Mutating a minibinder against a CRM domain protein from Amylolactobacillus

The surface that our binder covered was mainly one helix of the target, a CRM domain-containing protein from Amylolactobacillus, together with the flanking loops and part of the neighbouring sheet. It mixed nonpolar side chains with glutamines and glutamates. All the structures and binding effects described here came from a model that predicts structure, and none from a laboratory experiment.

The target had this sequence: MLNGKQKRYLRSLAMKQRATMQVGKAGITEAVIKQLQNEIEKNELLKISLLQNTVVEPAEVQVEIQATDATIEFVQKIGRNMVFYKRATEPKNRNISAHVGKLK

The 75-residue binder started as: SEADERTVRAALKFLRSIRSSDGQYQTALNALRSAAEMMSLEVLRLLERRVEEDGEIEPEAKEAALEILREVMAQ

Computed backbone of the complex, before any changes:
């Protein structure tokens, strides 16, 4: 889905952002999924922090998120942070995706 | 381990939701590949066995998933 230029662009943006969501001891709960869906729709790029006390593995997190919505794309893992991307369904939120679509 | 089992269970749940007739089918397969690349060899071997044994995954999706898992394991 994303090409190499698109991923490099998204990774550069993500390096400048703080994680806006955290995954702790309870792992990927329904509440976490709901928050993720709202955040990624608004911002298109989502950085999640895996807290030190979590026992969930990165692969488990990725699978659970993508099982909710396979169109959510994994961008990268940076230490304990995971970055995901999805083009927003509402045109007013398509700030990042407007530029991503031009990278070919 | 318990973490390995959770990962495999989550992956099976995901695979059972995939339909080859879905417009997002290729996107779902790409998601599996991306996730598999983060799994240890031990988890990949366990998942492969569980996918082979699973009766609920659509046959076309099962074959595609096995191909992906085997390709990742060969890296």
């Amino acid at each position: 889905m994303l090409n190499g230029k698109q991923k490099r662009y998204l990774r550069s943006l993500a390096m400048k952002q703080r994680a806006t969501m955290q995954v702790g001891k309870a792992g990927i709960t329904e509440a976490v999924i709901k928050q993720l869906q709202n955040e990624i729709e608004k911002n298109e790029l989502l950085k999640i922090s895996l807290l030190q006390n979590t026992v969930v593995e990165p692969a488990e997190v990725q699978v659970e998120i993508q099982a909710t919505d396979a169109t959510i794309e994994f961008v990268q893992k940076i230490g304990r942070n995971m970055v995901f991307y999805k083009r927003a369904t509402e045109p007013k939120n398509r700030n990042i995706s407007a530029h991503v679509g031009k990278l070919k | 381990s318990e973490a390995d089992e959770r990962t495999v269970r989550a992956a099976l749940k995901f695979l059972r939701s995939i339909r080859s007739s879905d417009g997002q089918y290729q996107t779902a397969l790409n998601a599996l590949r991306s996730a598999a690349e983060m799994m240890s060899l031990e988890v990949l071997r366990l998942l492969e066995r569980r996918v082979e044994e699973d009766g609920e995954i659509e046959p076309e999706a099962k074959e595609a998933a096995l191909e992906i898992l085997r390709e990742v394991m060969a890296q």

From the binder's first helix, Arg6 formed a salt bridge with target Glu60 and a hydrogen bond to the backbone of target Val55, while Phe14 lay against the target helix. From its second helix, Ser34 hydrogen-bonded to target Gln62, and Met38 reached target Phe74. A script chose one mutation per trial and applied it to the best design so far, which I'll call the template.

Trial 1. The first mutation was glutamate 56 to arginine, in a binder loop that had no lasting contact with the target. Predicted binding was essentially unchanged, and the starting design remained the template. Arginine found no steady partner either, so the charge reversal probably lay too far from the interface to matter.

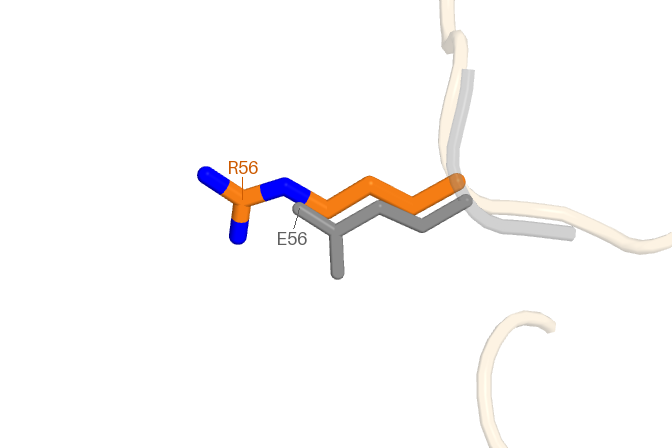
Binder glutamate 56 to arginine, with the old side chain gray and the new one orange; target residues, blue in close-ups, are too distant to appear here. The close-ups each come from a single predicted structure, whose polar contacts are dashed; the text counts only contacts that most of the models share.

Trial 2. In the binder's first helix, we changed alanine 11 to aspartate. The alanine had only grazed target Val63. The variant ranked lower and was dropped. It could not be placed on the target with confidence, perhaps because a charge was unwelcome beside that nonpolar valine.

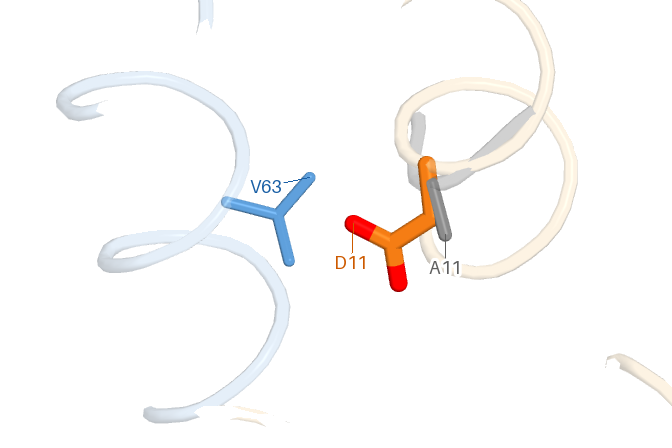
Alanine 11 to aspartate near target Val63, with the variant laid onto the earlier design's pose.

Trial 3. In the binder's second helix came alanine 31 to glutamine, where the methyl group had rested against target Gln66. Predicted binding stayed about the same, so we kept the template. The glutamine hydrogen-bonded to Gln66 and also reached target Glu73. The cost of ordering a flexible side chain may have offset those gains.

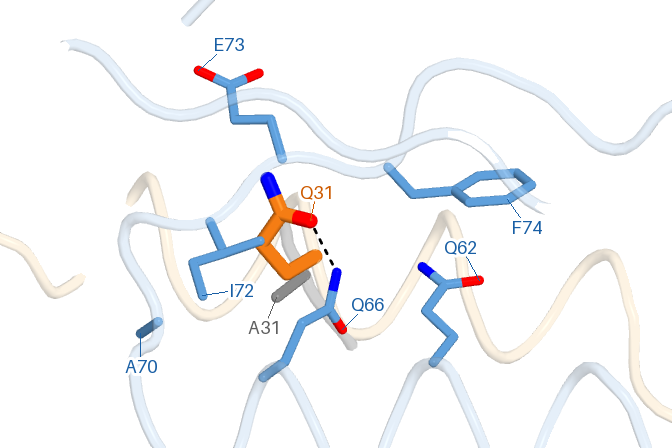
Alanine 31 to glutamine, with target residues including Gln66, Ala70 and Glu73.

Trial 4. One turn earlier, we mutated alanine 28 to glutamine, at a position that just brushed target Ala70. This was predicted to boost binding greatly, and it became the template. Yet the glutamine also only brushed Ala70, and binder Arg6 lost its hydrogen bond to target Val55. The contacts did not explain the gain.

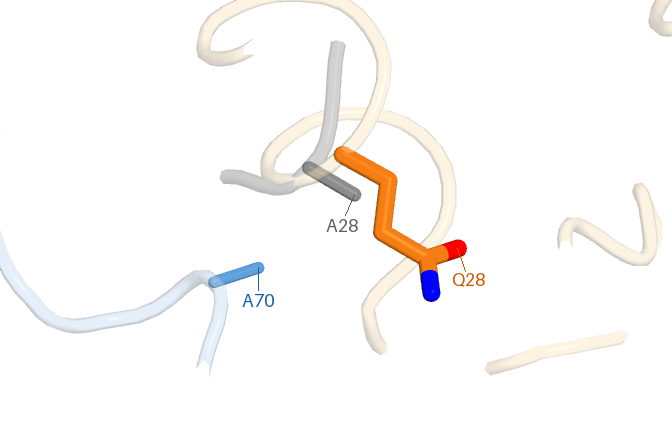
Alanine 28 to glutamine, beside target Ala70.

Trial 5. Next was phenylalanine 14 to lysine, in the first helix, where the ring now lay against target Ala67. The variant was predicted to bind more weakly and was set aside. Lysine still touched Ala67, and hydrogen bonds appeared from binder Arg6 to target Val55 and from the backbone of binder Ser34 to target Gln62. A charged, flexible chain was probably a poorer cover for the alanine than the ring.

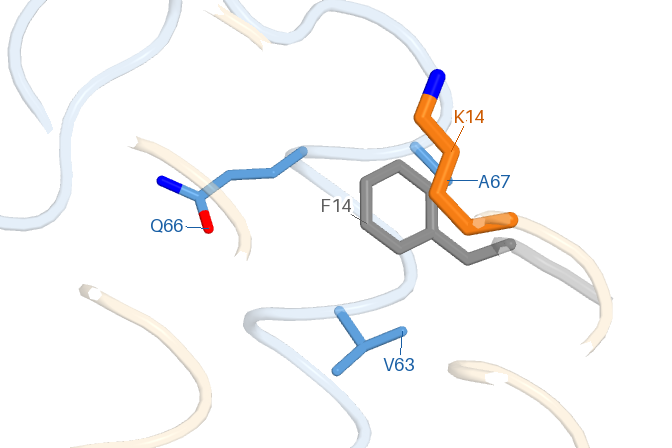
Phenylalanine 14 to lysine, with target Val63, Gln66 and Ala67.

Trial 6. We then changed threonine 27 to isoleucine, where the second helix leaned on target Ala70. The design ranked about level with the template, which stayed. Isoleucine made the same contact, suggesting that either branched side chain would serve and that the hydroxyl added little.

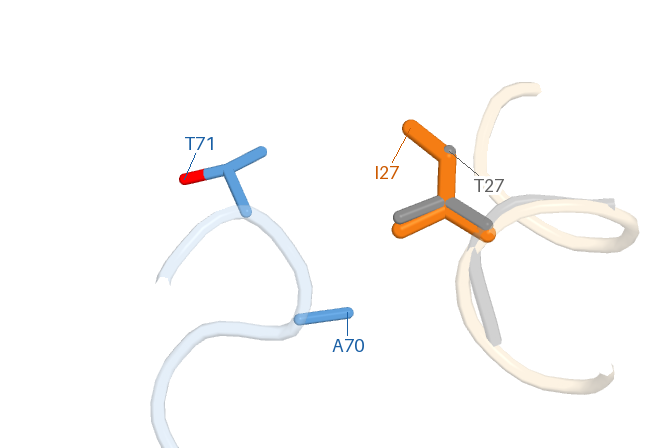
Threonine 27 to isoleucine, with target Ala70 and Thr71.

Trial 7. Near the start of the first helix came alanine 3 to isoleucine. The alanine had sat against Glu57 in a target loop. Predicted binding was sharply reduced, and we discarded the mutation. Isoleucine touched both Glu57 and target Val55, but binder Ala35 lost contact with target Gln62. Extra bulk at this end may have shifted the binder's seating elsewhere.

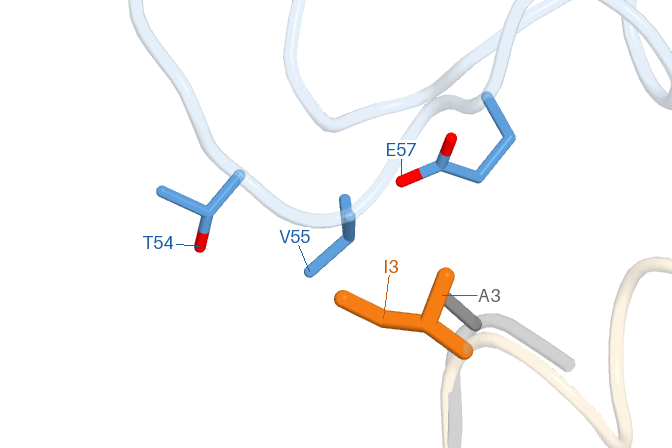
Alanine 3 to isoleucine, with target Thr54, Val55 and Glu57.

Trial 8. Back in the second helix, we took glutamine 28 to leucine. The glutamine had made only glancing contact with target Ala70. The variant ranked far lower, so Gln28 stayed. Leucine settled against Ala70 and binder Arg6 regained its hydrogen bond, but binder Thr27 and Ala35 parted from target Ala70 and Gln62, respectively. Closer packing here may have come at the expense of the rest of the helix.

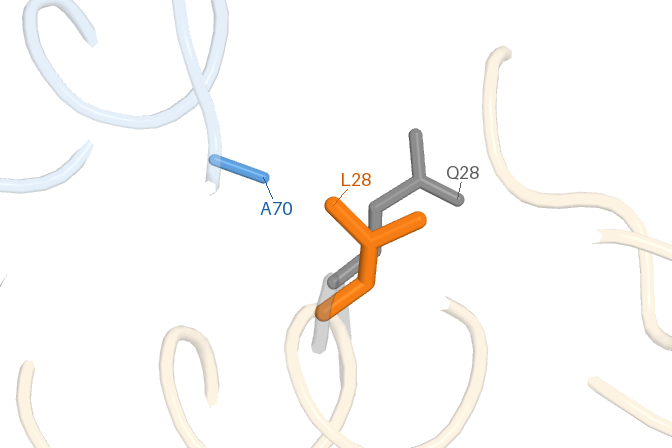
Glutamine 28 to leucine, beside target Ala70.

Trial 9. On the same helix, we changed alanine 31 to leucine, where the alanine met target Gln66. This was expected to reduce affinity greatly and was not kept. Leucine touched target Gln66 and Ala70, while binder Ala35 again lost target Gln62. Since glutamine had been tolerated, the likely trouble was leucine's branched, nonpolar shape more than size alone.

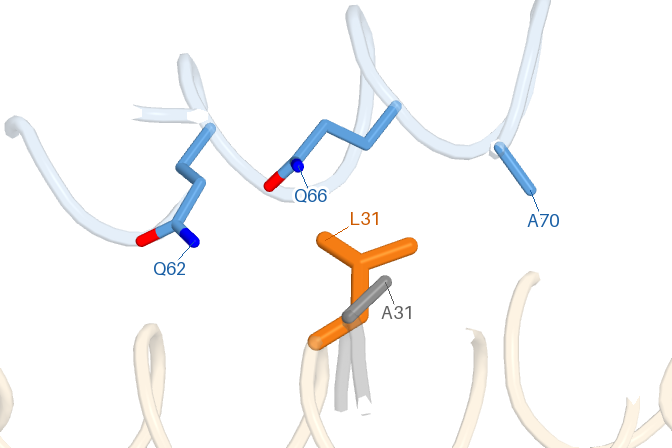
Alanine 31 to leucine, with target Gln62, Gln66 and Ala70.

Trial 10. In the first helix came arginine 6 to lysine. The arginine had lain against target Glu60 and formed a salt bridge with it. The variant was predicted to bind much more weakly, and the template stood. Lysine still touched Glu60 but made no salt bridge. Positive charge alone was apparently insufficient without arginine's longer reach and broad guanidinium group.

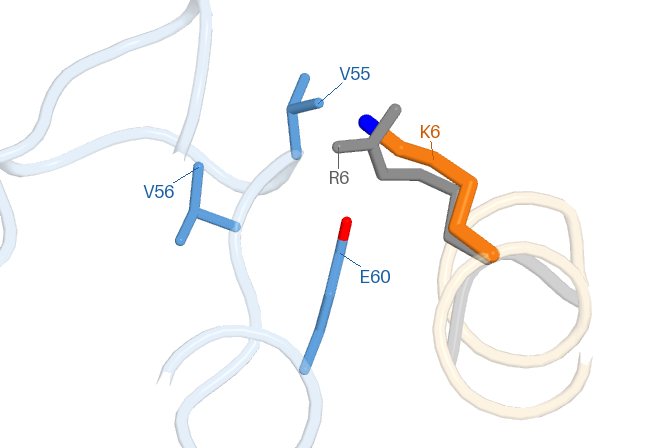
Arginine 6 to lysine, with target Val55, Val56 and Glu60.

Trial 11. We also tried arginine 6 to tyrosine, replacing that same partner of target Glu60. It ranked far lower and was dropped. No reliable bound arrangement emerged, but an uncharged ring cannot form a salt bridge, so the result fitted the idea that this pairing helped anchor the first helix.

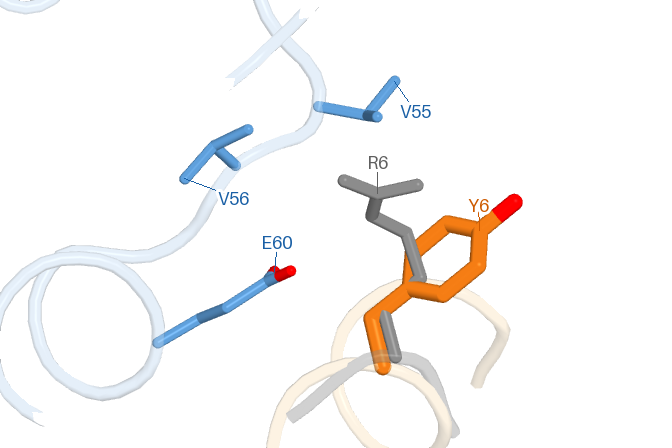
Arginine 6 to tyrosine, with target Val55, Val56 and Glu60.

Trial 12. In the loop after the second helix, we mutated methionine 39 to phenylalanine. The methionine had rested on target Ala59. Predicted binding was improved, and Phe39 joined Gln28 in the template. The ring spanned target Ala59 and Val63, probably covering this nonpolar patch more fully. Elsewhere, binder Ala10 met target Val63, binder Ala31 met target Ala70, and binder Arg6 recovered its hydrogen bond to target Val55.

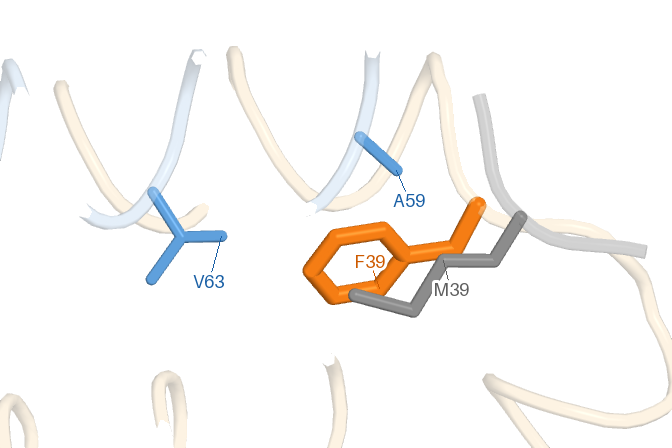
Methionine 39 to phenylalanine, with target Ala59 and Val63.

Trial 13. On this template, we repeated alanine 31 to leucine, with the alanine now touching target Gln66 and Ala70. The mutation was again predicted to diminish binding severely and was discarded. This time the binder's placement was uncertain. The snug site presumably still could not accommodate a branched, nonpolar side chain.

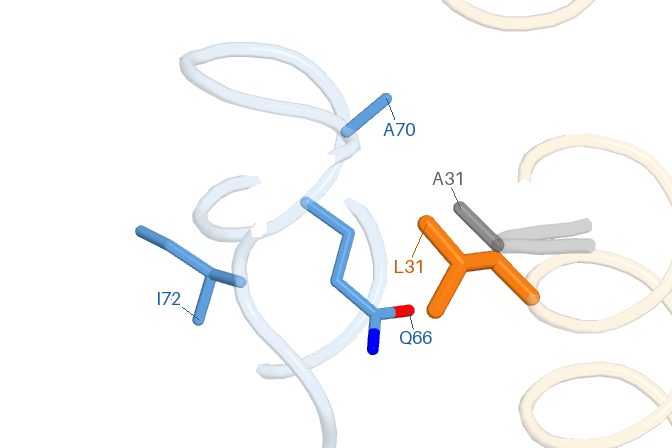
Alanine 31 to leucine, with target Gln66, Ala70 and Ile72.

Trial 14. Next came threonine 7 to histidine, where the first helix sat against target Ala59. Predicted binding was greatly reduced, so Thr7 remained. There was no trustworthy complex to inspect, though the ring may have been too bulky so close to the target helix.

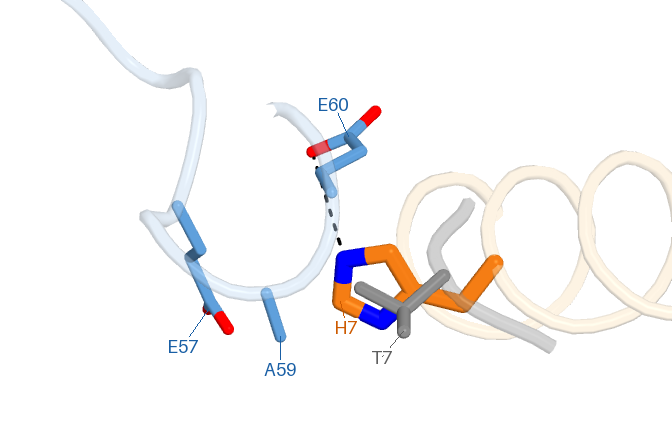
Threonine 7 to histidine, with target Glu57, Ala59 and Glu60.

Trial 15. Further along the first helix, we changed phenylalanine 14 to leucine, replacing the ring that covered target Ala67. The variant ranked lower and was not carried forward. Leucine kept that contact, and binder Ala10 gained one with target Glu64. With lysine and leucine both falling short, the broad aromatic surface seemed to matter beyond nonpolar character alone.

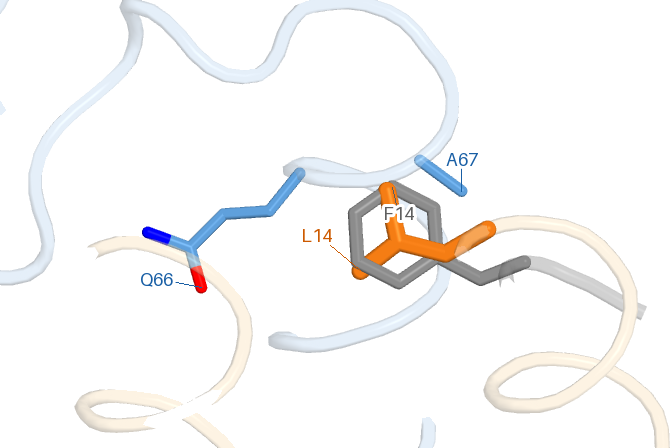
Phenylalanine 14 to leucine, with target Gln66 and Ala67.

Trial 16. In the second helix, we mutated glutamine 28 to aspartate. In this template the glutamine lay against target Ala70. The change was expected to reduce affinity sharply, and we kept the glutamine. The variant had no well-defined position on the target. Alanine, leucine and aspartate had all fared worse here, hinting that a long, neutral, polar side chain suited the site, though the contacts did not show why.

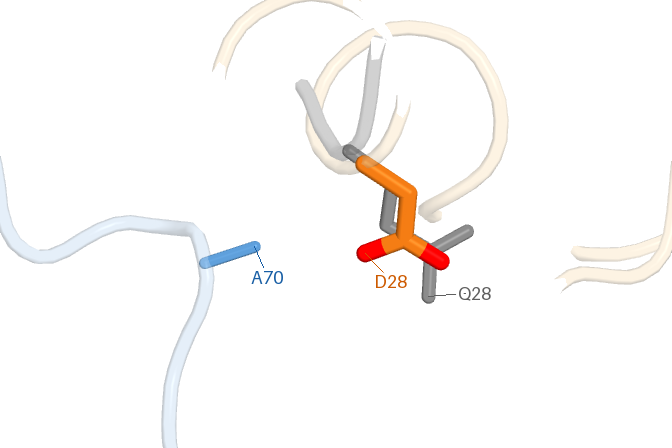
Glutamine 28 to aspartate, beside target Ala70.

Trial 17. At the end of the second helix came methionine 38 to tyrosine. The methionine had lain among target Pro58, Ala59, Gln62, Phe74, Lys77 and Met82, where helix met sheet. The variant was predicted to bind far more weakly and was dropped. Tyrosine retained only Phe74. Its rigid ring probably could not follow a hollow that flexible methionine had filled.

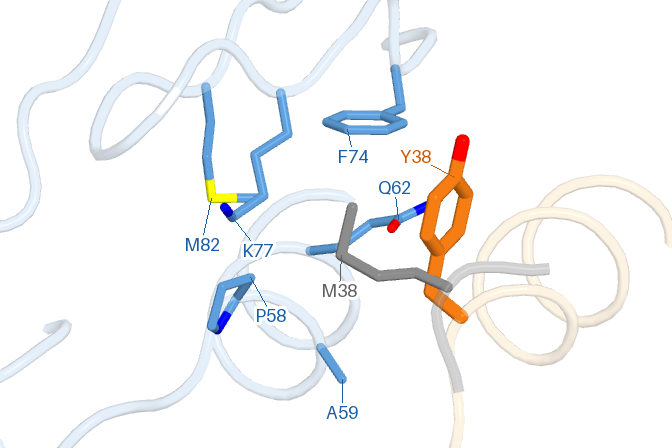
Methionine 38 to tyrosine, with target Pro58, Ala59, Gln62, Phe74, Lys77 and Met82.

Trial 18. One turn back, we changed alanine 35 to glutamine, where the alanine had touched target Gln62. The variant was predicted to bind more tightly and became the template. Glutamine lay along target Gln62 and Val63 and hydrogen-bonded to target Gln66. Binder Phe14 also gained contact with Gln66, while binder Ala31 lost target Ala70. The new side chain likely helped by offering both a stem for packing and an amide for pairing.

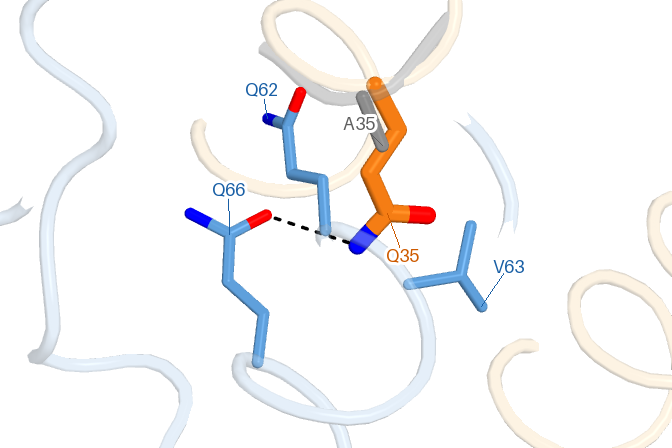
Alanine 35 to glutamine, with target Gln62, Val63 and Gln66.

That last template was the best design overall. It carried Gln28, Gln35 and Phe39, ranked far higher than the start, and had a confidently predicted interface.

Its sequence was: SEADERTVRAALKFLRSIRSSDGQYQTQLNALRSQAEMFSLEVLRLLERRVEEDGEIEPEAKEAALEILREVMAQ

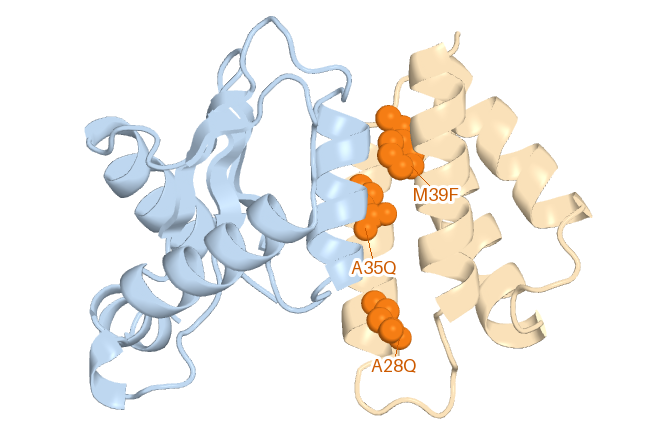
The whole final complex, with the target pale blue, the binder pale orange and the side chains that differ from the start as orange spheres.

So what did this target want from a binder? On the binder's first helix, the predictions favored arginine at 6 for the salt bridge to target Glu60, compact threonine at 7 against target Ala59, and an aromatic ring at 14 over target Gln66 and Ala67. On the second helix and its loop, they favored flexible methionine at 38 between the target's helix and sheet, phenylalanine at 39 over target Ala59 and Val63, and glutamine at 35 bonding to target Gln66. Binder Ser34, never varied, bonded to target Gln62. Glutamine at 28 was strongly preferred for unclear reasons, while position 27 accepted threonine or isoleucine, and 31 alanine or glutamine.

The predictions argued against replacing binder Arg6 or Phe14 even with similar residues. They also disfavored aspartate at 11 or 28, branched nonpolar bulk at 3, 28 or 31, and the rings tried at 7 and 38. An extra contact was no guarantee of better predicted binding, and was best avoided when it came with the second helix losing its contacts elsewhere.